# Editing a helical minibinder against a Chryseobacterium XRE-family regulator

Target, a Chryseobacterium DNA-binding transcriptional regulator with an XRE-family helix-turn-helix domain: MKIQENLKKLRIQMGFSQLQLGQILGTDASNYSRKERGKVKIYDDEWEKLAKALNVPLEDIKDHQEKSALQSQDQLSGSHITYLNVPDFILETQQKYIEKLEKENMELLKENIKLKTLK

Starting binder, 69 residues: DIKKREKKKEKEFEENFKLTEKSVEEFLKNSKLNKKENKKFLKKVLKITKKIEKLYKQVMSNFKELKKQ

Computed backbone of the complex, before any changes:
């Protein structure tokens, strides 16, 4: 029954929906909401995906709340380049949609060519 | 079947567009980046959105061709 307050706070702060983070974990918004509310376990590989998406170190997201402001400024200089690429997550989601559309377009094109050659 | 596949893609495109718009708005609202960095991000979003629209139009054109069969 432990709510993931750090995860929720960072998600809202970075402007992501539960649906978007659910898609990152390969699940739907409802299951993600249960993970965020502490009803479902978040596994280590899922934590890594979430930390990358939220552009924070893994340590900061799991038990960050007491250390937030002062230590984040010091650590920011060391890992700043990687974790300031939060916009890349939004762009990466759109790139995955591009790949899906490219696959479907190729499949539809093949179907059309096949039908035209059967004359 | 083909009409159902077409409707599903229309719905997916609309959902993707709405989610992207909401995500960009929330990011900019909470962003600690300077104005130059935010502008660079918005340009990248626009470029990708144009590419998605082009691909979506191609997918819809292929559905129209299939329906003629």
């Amino acid at each position: 029954m432990k709510i993931q307050e750090n995860l929720k706070k960072l998600r809202i702060q970075m402007g992501f929906s539960q649906l978007q983070l659910g898609q990152i974990l390969g699940t739907d918004a409802s299951n993600y909401s249960r993970k965020e509310r502490g009803k479902v376990k978040i596994y280590d590989d899922e934590w890594e995906k979430l930390a990358k998406a939220l552009n924070v170190p893994l340590e900061d997201i799991k038990d960050h709340q007491e250390k937030s402001a002062l230590q984040s400024q010091d650590q920011l200089s060391g890992s700043h380049i990687t974790y300031l690429n939060v916009p890349d997550f939004i762009l990466e989601t759109q790139q995955k949609y591009i790949e899906k559309l490219e696959k479907e377009n190729m499949e539809l094109l093949k179907e059309n060519i096949k039908l035209k050659t059967l004359k | 079947d083909i009409k159902k596949r077409e409707k599903k893609k229309e719905k997916e495109f609309e959902e993707n567009f709405k989610l992207t718009e909401k995500s960009v708005e929330e990011f900019l609202k909470n962003s600690k980046l300077n104005k130059k960095e935010n502008k660079k991000f918005l340009k990248k979003v626009l470029k990708i959105t144009k590419k998605i629209e082009k691909l979506y139009k191609q997918v819809m054109s292929n559905f129209k061709e299939l329906k003629k069969q």

The starting binder laid two helices along a largely helical stretch of the target, from V86 to K116. This site offered nonpolar side chains, including target I90, L91, I98, L101 and L108, interspersed with the amides of Q94, N105 and N112. Binder helix 1 formed salt bridges to target K100, E104 and E111, while helix 2 followed the site from target P87 to K116.

All structures and effects on binding were computed from models of the interface, not measured. Each design carried edits to the binder and was compared with the running best, initially the starting sequence.

## 1. I48Y/L66P

I48Y/L66P was predicted to be harmful. Both positions lay in helix 2, where I48 had rested against target L91 and Q94, and L66 against target E111 and N112. The edited binder could not be placed reliably. Tyrosine may have been too bulky, or proline may have distorted the end of the helix, but the effects could not be separated. The edits were dropped.

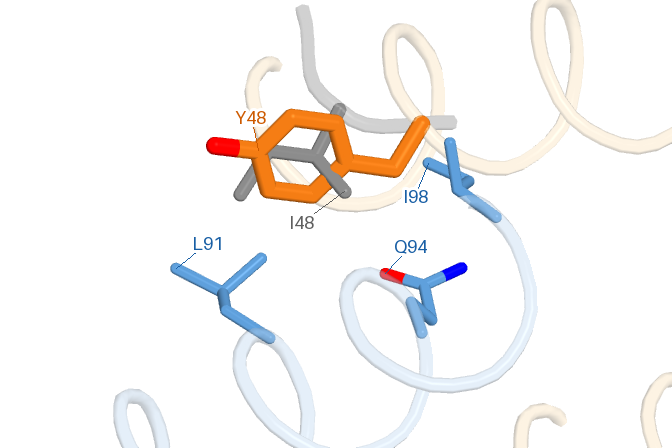
Binder edit I48Y beside target L91, Q94 and I98, with the old side chain in gray, the new one in orange and target residues in blue. These views use one predicted model apiece and draw its polar contacts as dashes; some don't hold up in repeat predictions, and the text doesn't count them.

## 2. R5I/F27W

Predicted affinity was essentially unchanged by R5I/F27W, both in helix 1. Isoleucine gave up the salt bridge from R5 to target E111, while tryptophan covered target V86 and P87 as phenylalanine had. Binder K51 gained a salt bridge to target E102, which may have offset the loss. Neither edit was kept.

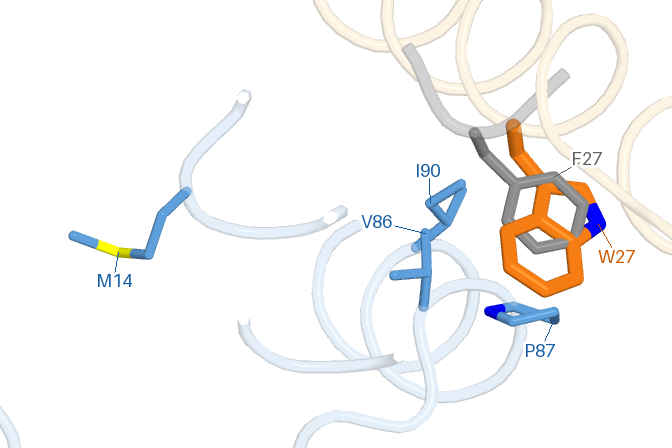
Binder edit F27W with target M14, V86, P87 and I90.

## 3. N30L/F41W

N30L/F41W was predicted to be harmless. In helix 1, N30 had only grazed target G15, whereas leucine reached target Y83 in a shifted pose. In helix 2, W41 retained the contacts of F41 with target P87 and I90. The larger ring found no new partner, and the running best stood.

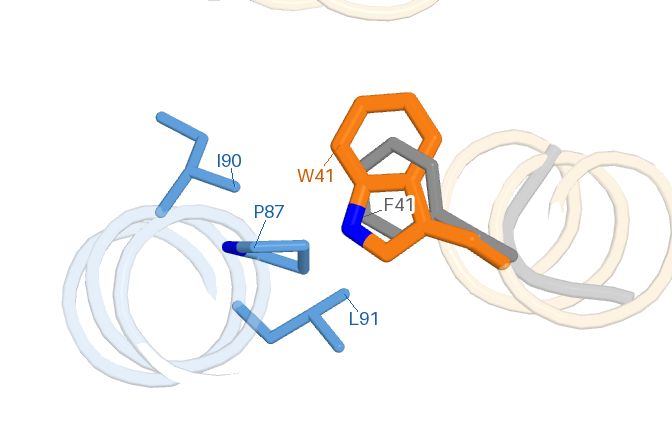
Binder edit F41W near target P87, I90 and L91, with the old binder overlaid on the new pose.

## 4. K9A/F41L

With K9A/F41L, predicted binding was neither stronger nor weaker, and the edits were set aside. Alanine in helix 1 removed a salt bridge to target E104, but also an unfavorable approach to the like-charged target K100, so the two changes may have cancelled. L41 kept target P87 and lost I90.

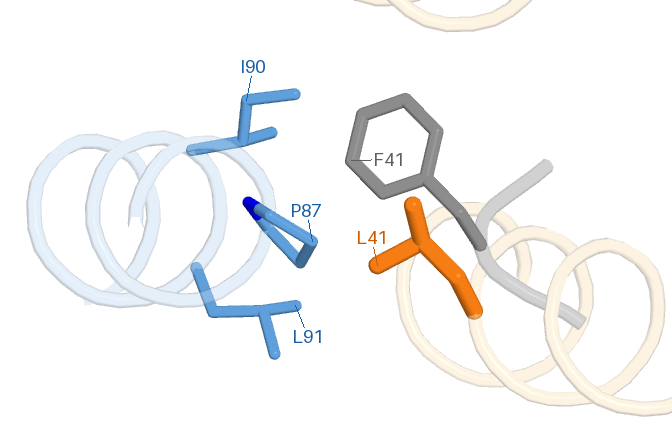
Binder edit F41L with target P87, I90 and L91.

## 5. F41A/I48V

The pair F41A/I48V left predicted affinity about level and was not retained. A41 touched only target P87, while V48 preserved the contacts with target L91 and Q94. The pose shifted, and binder V45 took up contact with target I90. With tryptophan, leucine and alanine all tolerated, position 41 appeared to have no strict size requirement.

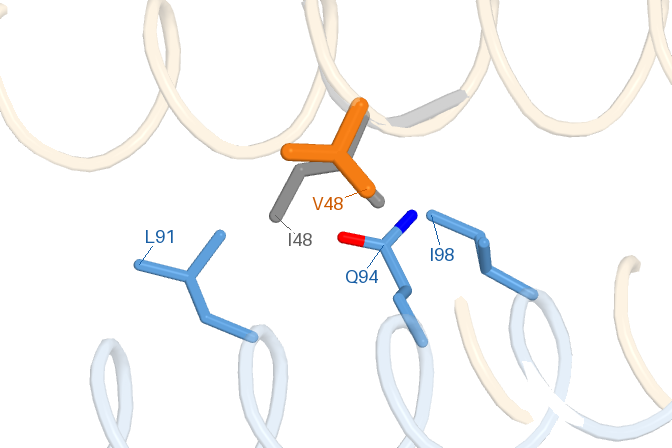
Binder edit I48V near target L91, Q94 and I98, with the old binder superposed on the new pose.

## 6. F27M/Q58N

F27M/Q58N was predicted to be harmless. Methionine stayed against target V86 but lost P87. In helix 2, the shorter asparagine no longer made the hydrogen bond from Q58 to target N105. Neither lost contact seemed essential, and the running best was unchanged.

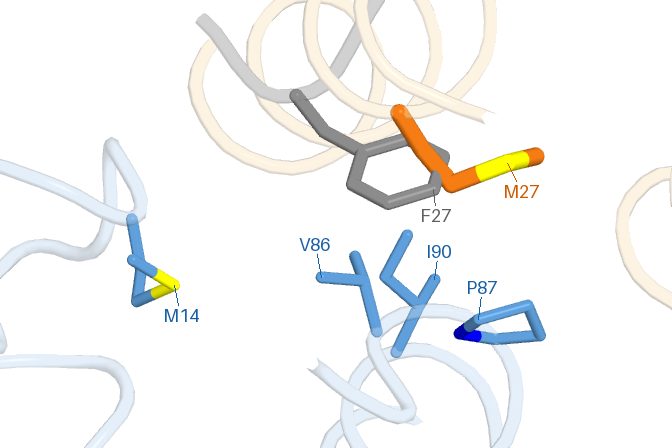
Binder edit F27M with target M14, V86, P87 and I90.

## 7. T20I/E65V

Predicted affinity neither rose nor fell appreciably with T20I/E65V. In helix 1, isoleucine exchanged a hydrogen bond to target Q94 for wider packing across target I90, T93 and Q94. In helix 2, valine kept target N112 but forfeited the salt bridge to K116. The pose shifted, and added packing may have balanced the lost polar bonds. Both edits were discarded.

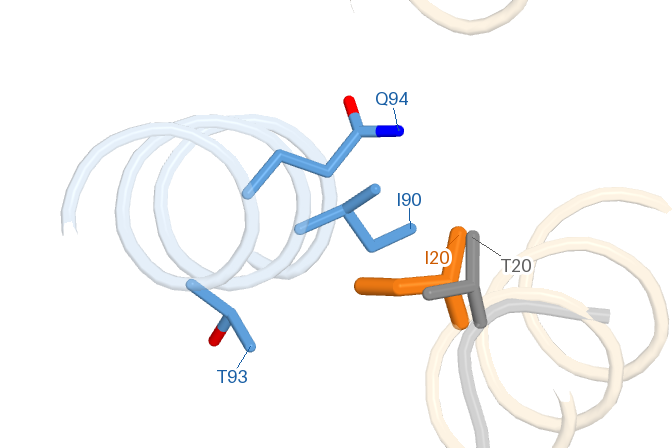
Binder edit T20I beside target I90, T93 and Q94, with the old binder overlaid on the new pose.

## 8. K44I/Y56S

The helix 2 edits K44I/Y56S made little difference to predicted binding and were not adopted. Isoleucine met target L91 as lysine had, suggesting that this contact needed only a stretch of hydrocarbon. Serine lost the marginal contact of Y56 with target L101, while binder F13 settled against target Y97 and L101.

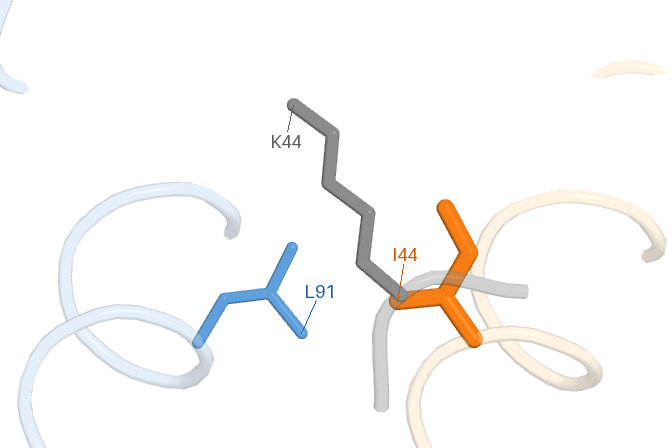
Binder edit K44I next to target L91.

## 9. L19F/E65R

L19F/E65R was predicted to be harmless. Binder L19, in helix 1, had lacked a stable partner, whereas phenylalanine reached target Q13, F89 and T93 in a shifted pose. Arginine replaced the salt bridge to target K116 with a close pair of positive charges. A gain and a penalty might have cancelled, and the running best remained.

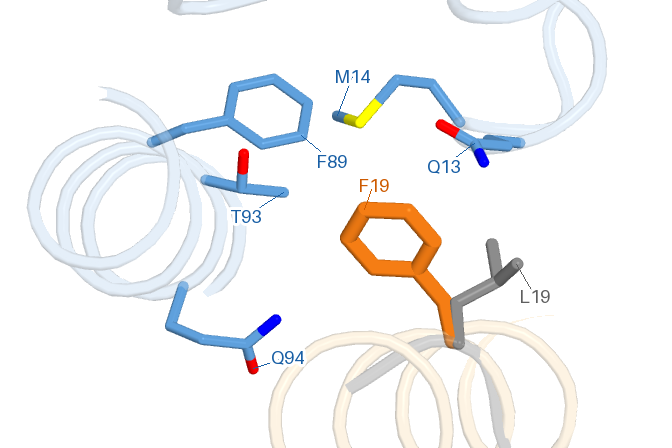
Binder edit L19F among target Q13, M14, F89, T93 and Q94, with the old binder superposed on the new pose.

## 10. S23F/L66V

After S23F/L66V, predicted affinity stayed about the same. In helix 1, S23 had touched only target I90, and phenylalanine added target V86 and F89. Valine kept the backbone hydrogen bond with target N112 but lost the packing that L66 had made with E111 and N112. Coverage thus grew at one end of the site and shrank at the other. Neither edit was carried forward.

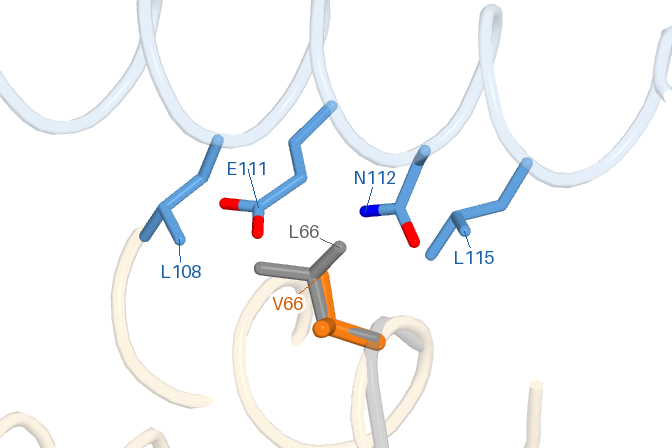
Binder edit L66V near target L108, E111, N112 and L115, with the old binder overlaid on the new pose.

## 11. L55K/F63L

L55K/F63L, both in helix 2, was predicted to be harmless and was not kept. L55 had lain across target I98, L101 and E102. Lysine lost I98 but retained the other two, adding a salt bridge to E102 and a backbone hydrogen bond with target N105. Its long hydrocarbon stem and positive tip plausibly suited this partly nonpolar, partly acidic patch. L63 took the place of F63 against target L108.

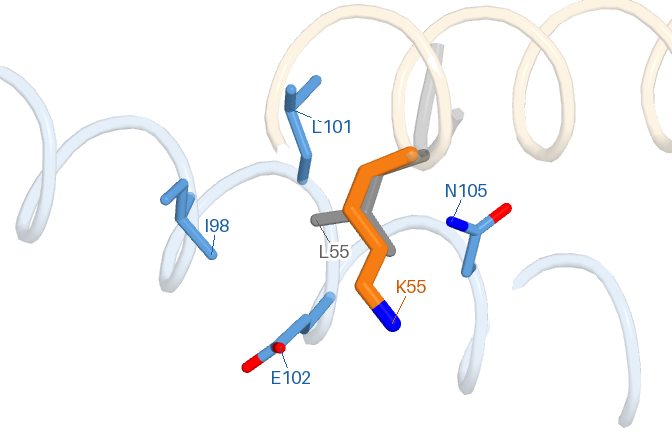
Binder edit L55K with target I98, L101, E102 and N105.

## 12. E12P/N16M

Predicted binding held steady with E12P/N16M, both in helix 1. Proline removed a salt bridge to target K100, along with a like-charge approach to target E104. Methionine extended the contact at position 16 from target Y97 alone to T93, Q94 and Y97. Proline was tolerated in this combination despite its usual cost to a helix, but the running best was not replaced.

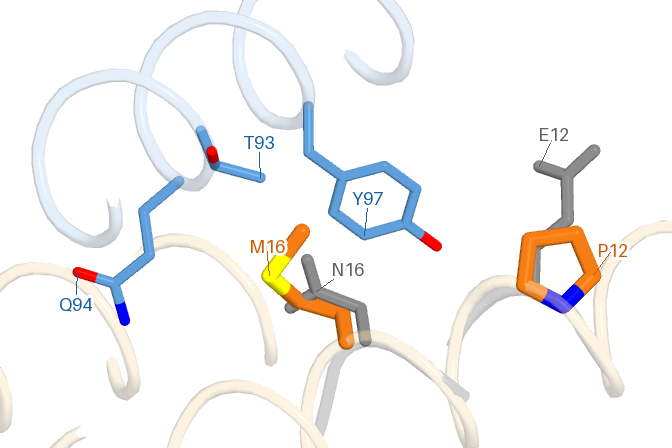
Binder edits N16M and E12P with target T93, Q94 and Y97, the old binder superposed on the new pose.

## 13. L19F/Q58E

L19F/Q58E produced no clear change in predicted affinity and was set aside. F19 again reached target F89 and T93, and glutamate preserved the hydrogen bond from position 58 to target N105. No opposing penalty was evident this time, suggesting that the extra aromatic contact at position 19 was worth little.

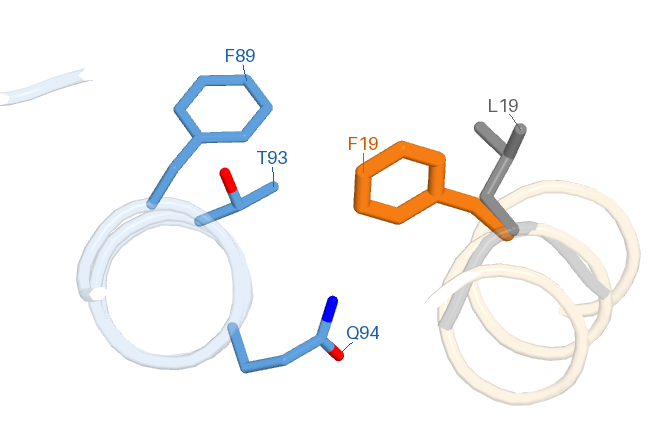
Binder edit L19F near target F89, T93 and Q94, with the old binder overlaid on the new pose.

## 14. N16F/V59Q

Predicted affinity rose with N16F/V59Q, which became the running best. Binder F16 spread across target T93, Q94 and Y97, where asparagine had met only Y97. In helix 2, V59 had leaned on target N105 and L108, whereas glutamine formed a hydrogen bond to target E104 and a backbone hydrogen bond with N105. Binder Q58 lost its own bond to N105.

Methionine at position 16 had reached the same three residues without benefit in design 12, so their coverage alone did not explain the gain. The rigid ring, the new polar bonds or both may have contributed.

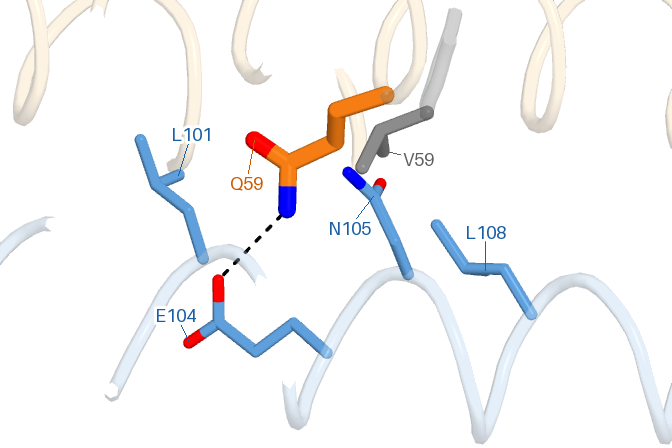
Binder edit V59Q with target L101, E104, N105 and L108.

## 15. E12P/L55D

Predicted binding was far weaker with E12P/L55D, and both edits were dropped. E12 had paired with target K100, and L55 had covered target I98, L101 and E102. No dependable placement of the edited binder emerged.

E12P had been tolerated in design 12, though in another background, which made L55D the likelier cause. Unlike leucine or lysine, aspartate offers little hydrocarbon for packing, and it would bring a negative charge close to target E102.

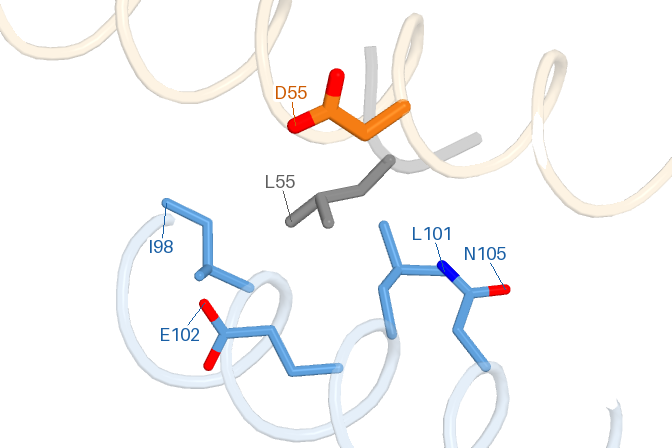
Binder edit L55D near target I98, L101, E102 and N105, with the variant overlaid on the earlier design's pose.

## 16. F27H/N62L

F27H/N62L was predicted to be helpful and was carried forward in the new running best. Histidine kept the contacts with target V86 and P87. In helix 2, leucine gave up the hydrogen bond from N62 to target N105, but nestled against target N105, L108 and L109 and retained the backbone bond with N112. Binder Q59 now hydrogen-bonded to N105 through its side chain and touched L108.

A nonpolar residue beside two target leucines offered the more plausible explanation, although neither edit was tested alone.

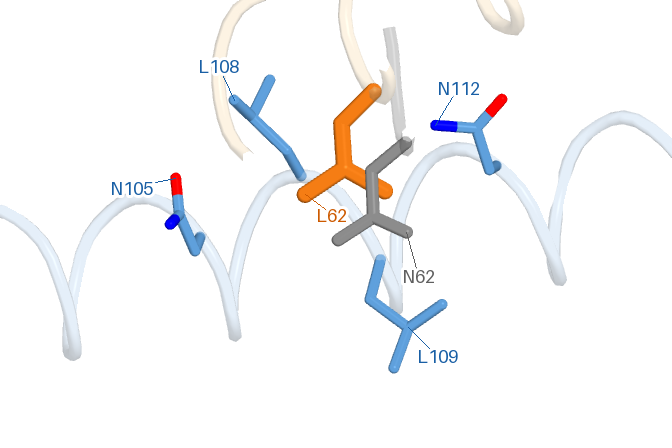
Binder edit N62L with target N105, L108, L109 and N112.

## 17. L19A/F63M

Predicted affinity was little affected by L19A/F63M, and the pair was not retained. Binder L19 had by now come to rest against the target's own L19, and alanine touched target Q20 instead. M63 stayed on target L108, as phenylalanine and leucine had, suggesting that several nonpolar side chains could serve there.

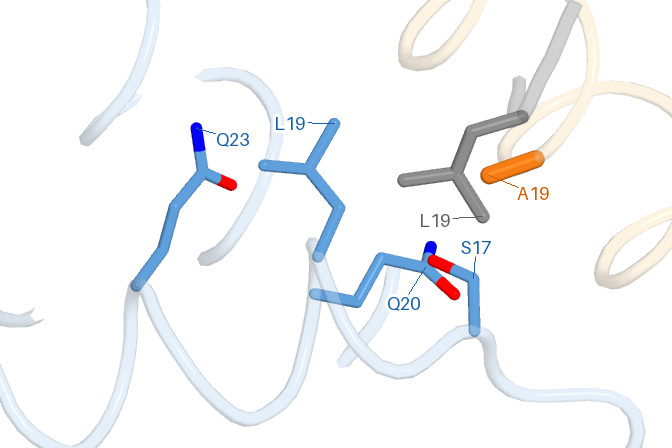
Binder edit L19A with target S17, L19, Q20 and Q23.

## 18. L19A/S23L

Predicted affinity increased with L19A/S23L, making it the running best. A19 only brushed target G15, S17 and Q20. Binder S23 had hydrogen-bonded to target Q20 and touched I90, whereas leucine lost that bond and fitted among target G15, F16, F89 and I90, bridging a loop and a helix.

Since L19A had brought no gain in design 17, S23L probably contributed most, perhaps with room provided by the alanine. Bulk alone was an incomplete explanation: S23F had given no net benefit in design 10, where it had a different partner edit and background and did not reach the loop.

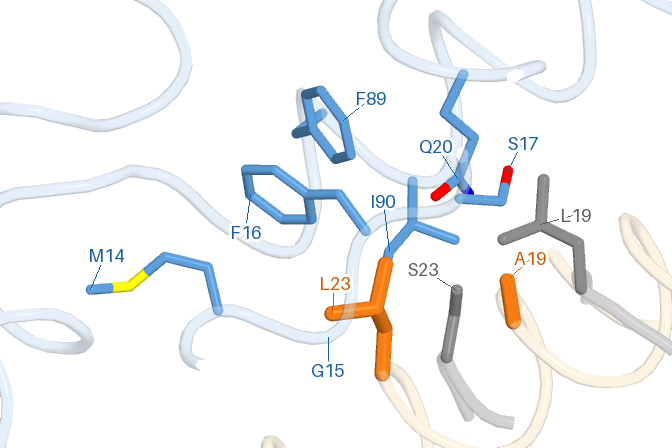
Binder edits S23L and L19A with target M14, G15, F16, S17, Q20, F89 and I90.

## 19. K22R/I48G

K22R/I48G was predicted to be harmless and was not adopted. In helix 1, K22 had no stable partner, and arginine only skimmed target G15. Glycine removed most of the contact that I48 had made with target Q94 and I98. The contacts did not explain why losing this side chain cost so little.

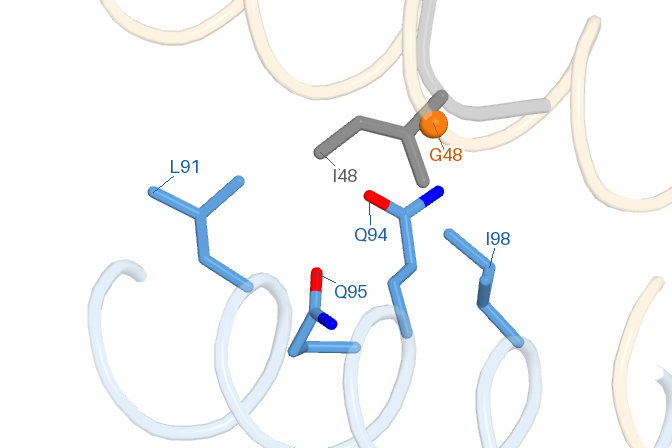
Binder edit I48G with target L91, Q94, Q95 and I98.

## The final design

Design 18 was the overall best, carrying N16F/L19A/S23L/F27H/V59Q/N62L. Its interface was modelled with confidence, and its predicted binding was far stronger than that of the starting binder.

Final binder: DIKKREKKKEKEFEEFFKATEKLVEEHLKNSKLNKKENKKFLKKVLKITKKIEKLYKQQMSLFKELKKQ

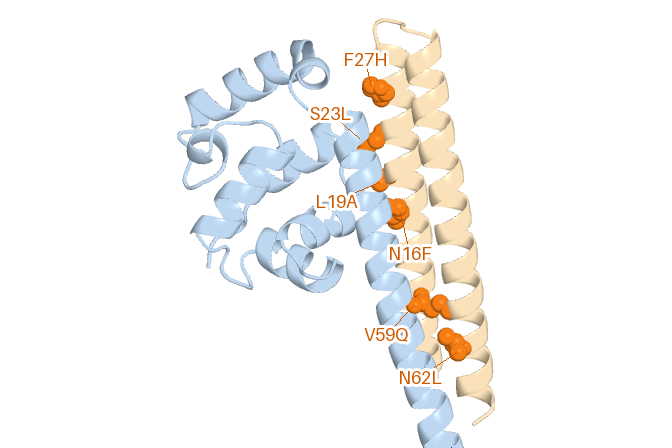
The final complex, with the target in pale blue, the binder in pale orange and the side chains that differ from the start as orange spheres.

## What the predictions favored at this target

The predictions favored nonpolar packing at several points along the site. On binder helix 1, this meant phenylalanine at 16 over target T93, Q94 and Y97, and leucine at 23, accompanied by alanine at 19, between the target's G15–F16 loop and its F89 and I90. On helix 2, I52 and L55 covered the middle of the site around target I98, and leucine at 62 met target L108 and L109. Glutamine at 59 supplied hydrogen bonds to target E104 and N105. Because edits came in pairs, these individual preferences remained inferences.

Binder position 55 appeared to need a substantial hydrocarbon portion, from either leucine or lysine. Positions 27, 41 and 63 accepted varied side chains, and individual salt bridges from positions 5, 9, 12 and 65 could be lost without a clear predicted cost.

The predictions argued against the combinations E12P/L55D and I48Y/L66P. The main features to avoid were therefore a short acidic residue at binder position 55, facing target I98, L101 and E102, and, less certainly, a bulky ring at 48 or a proline at 66.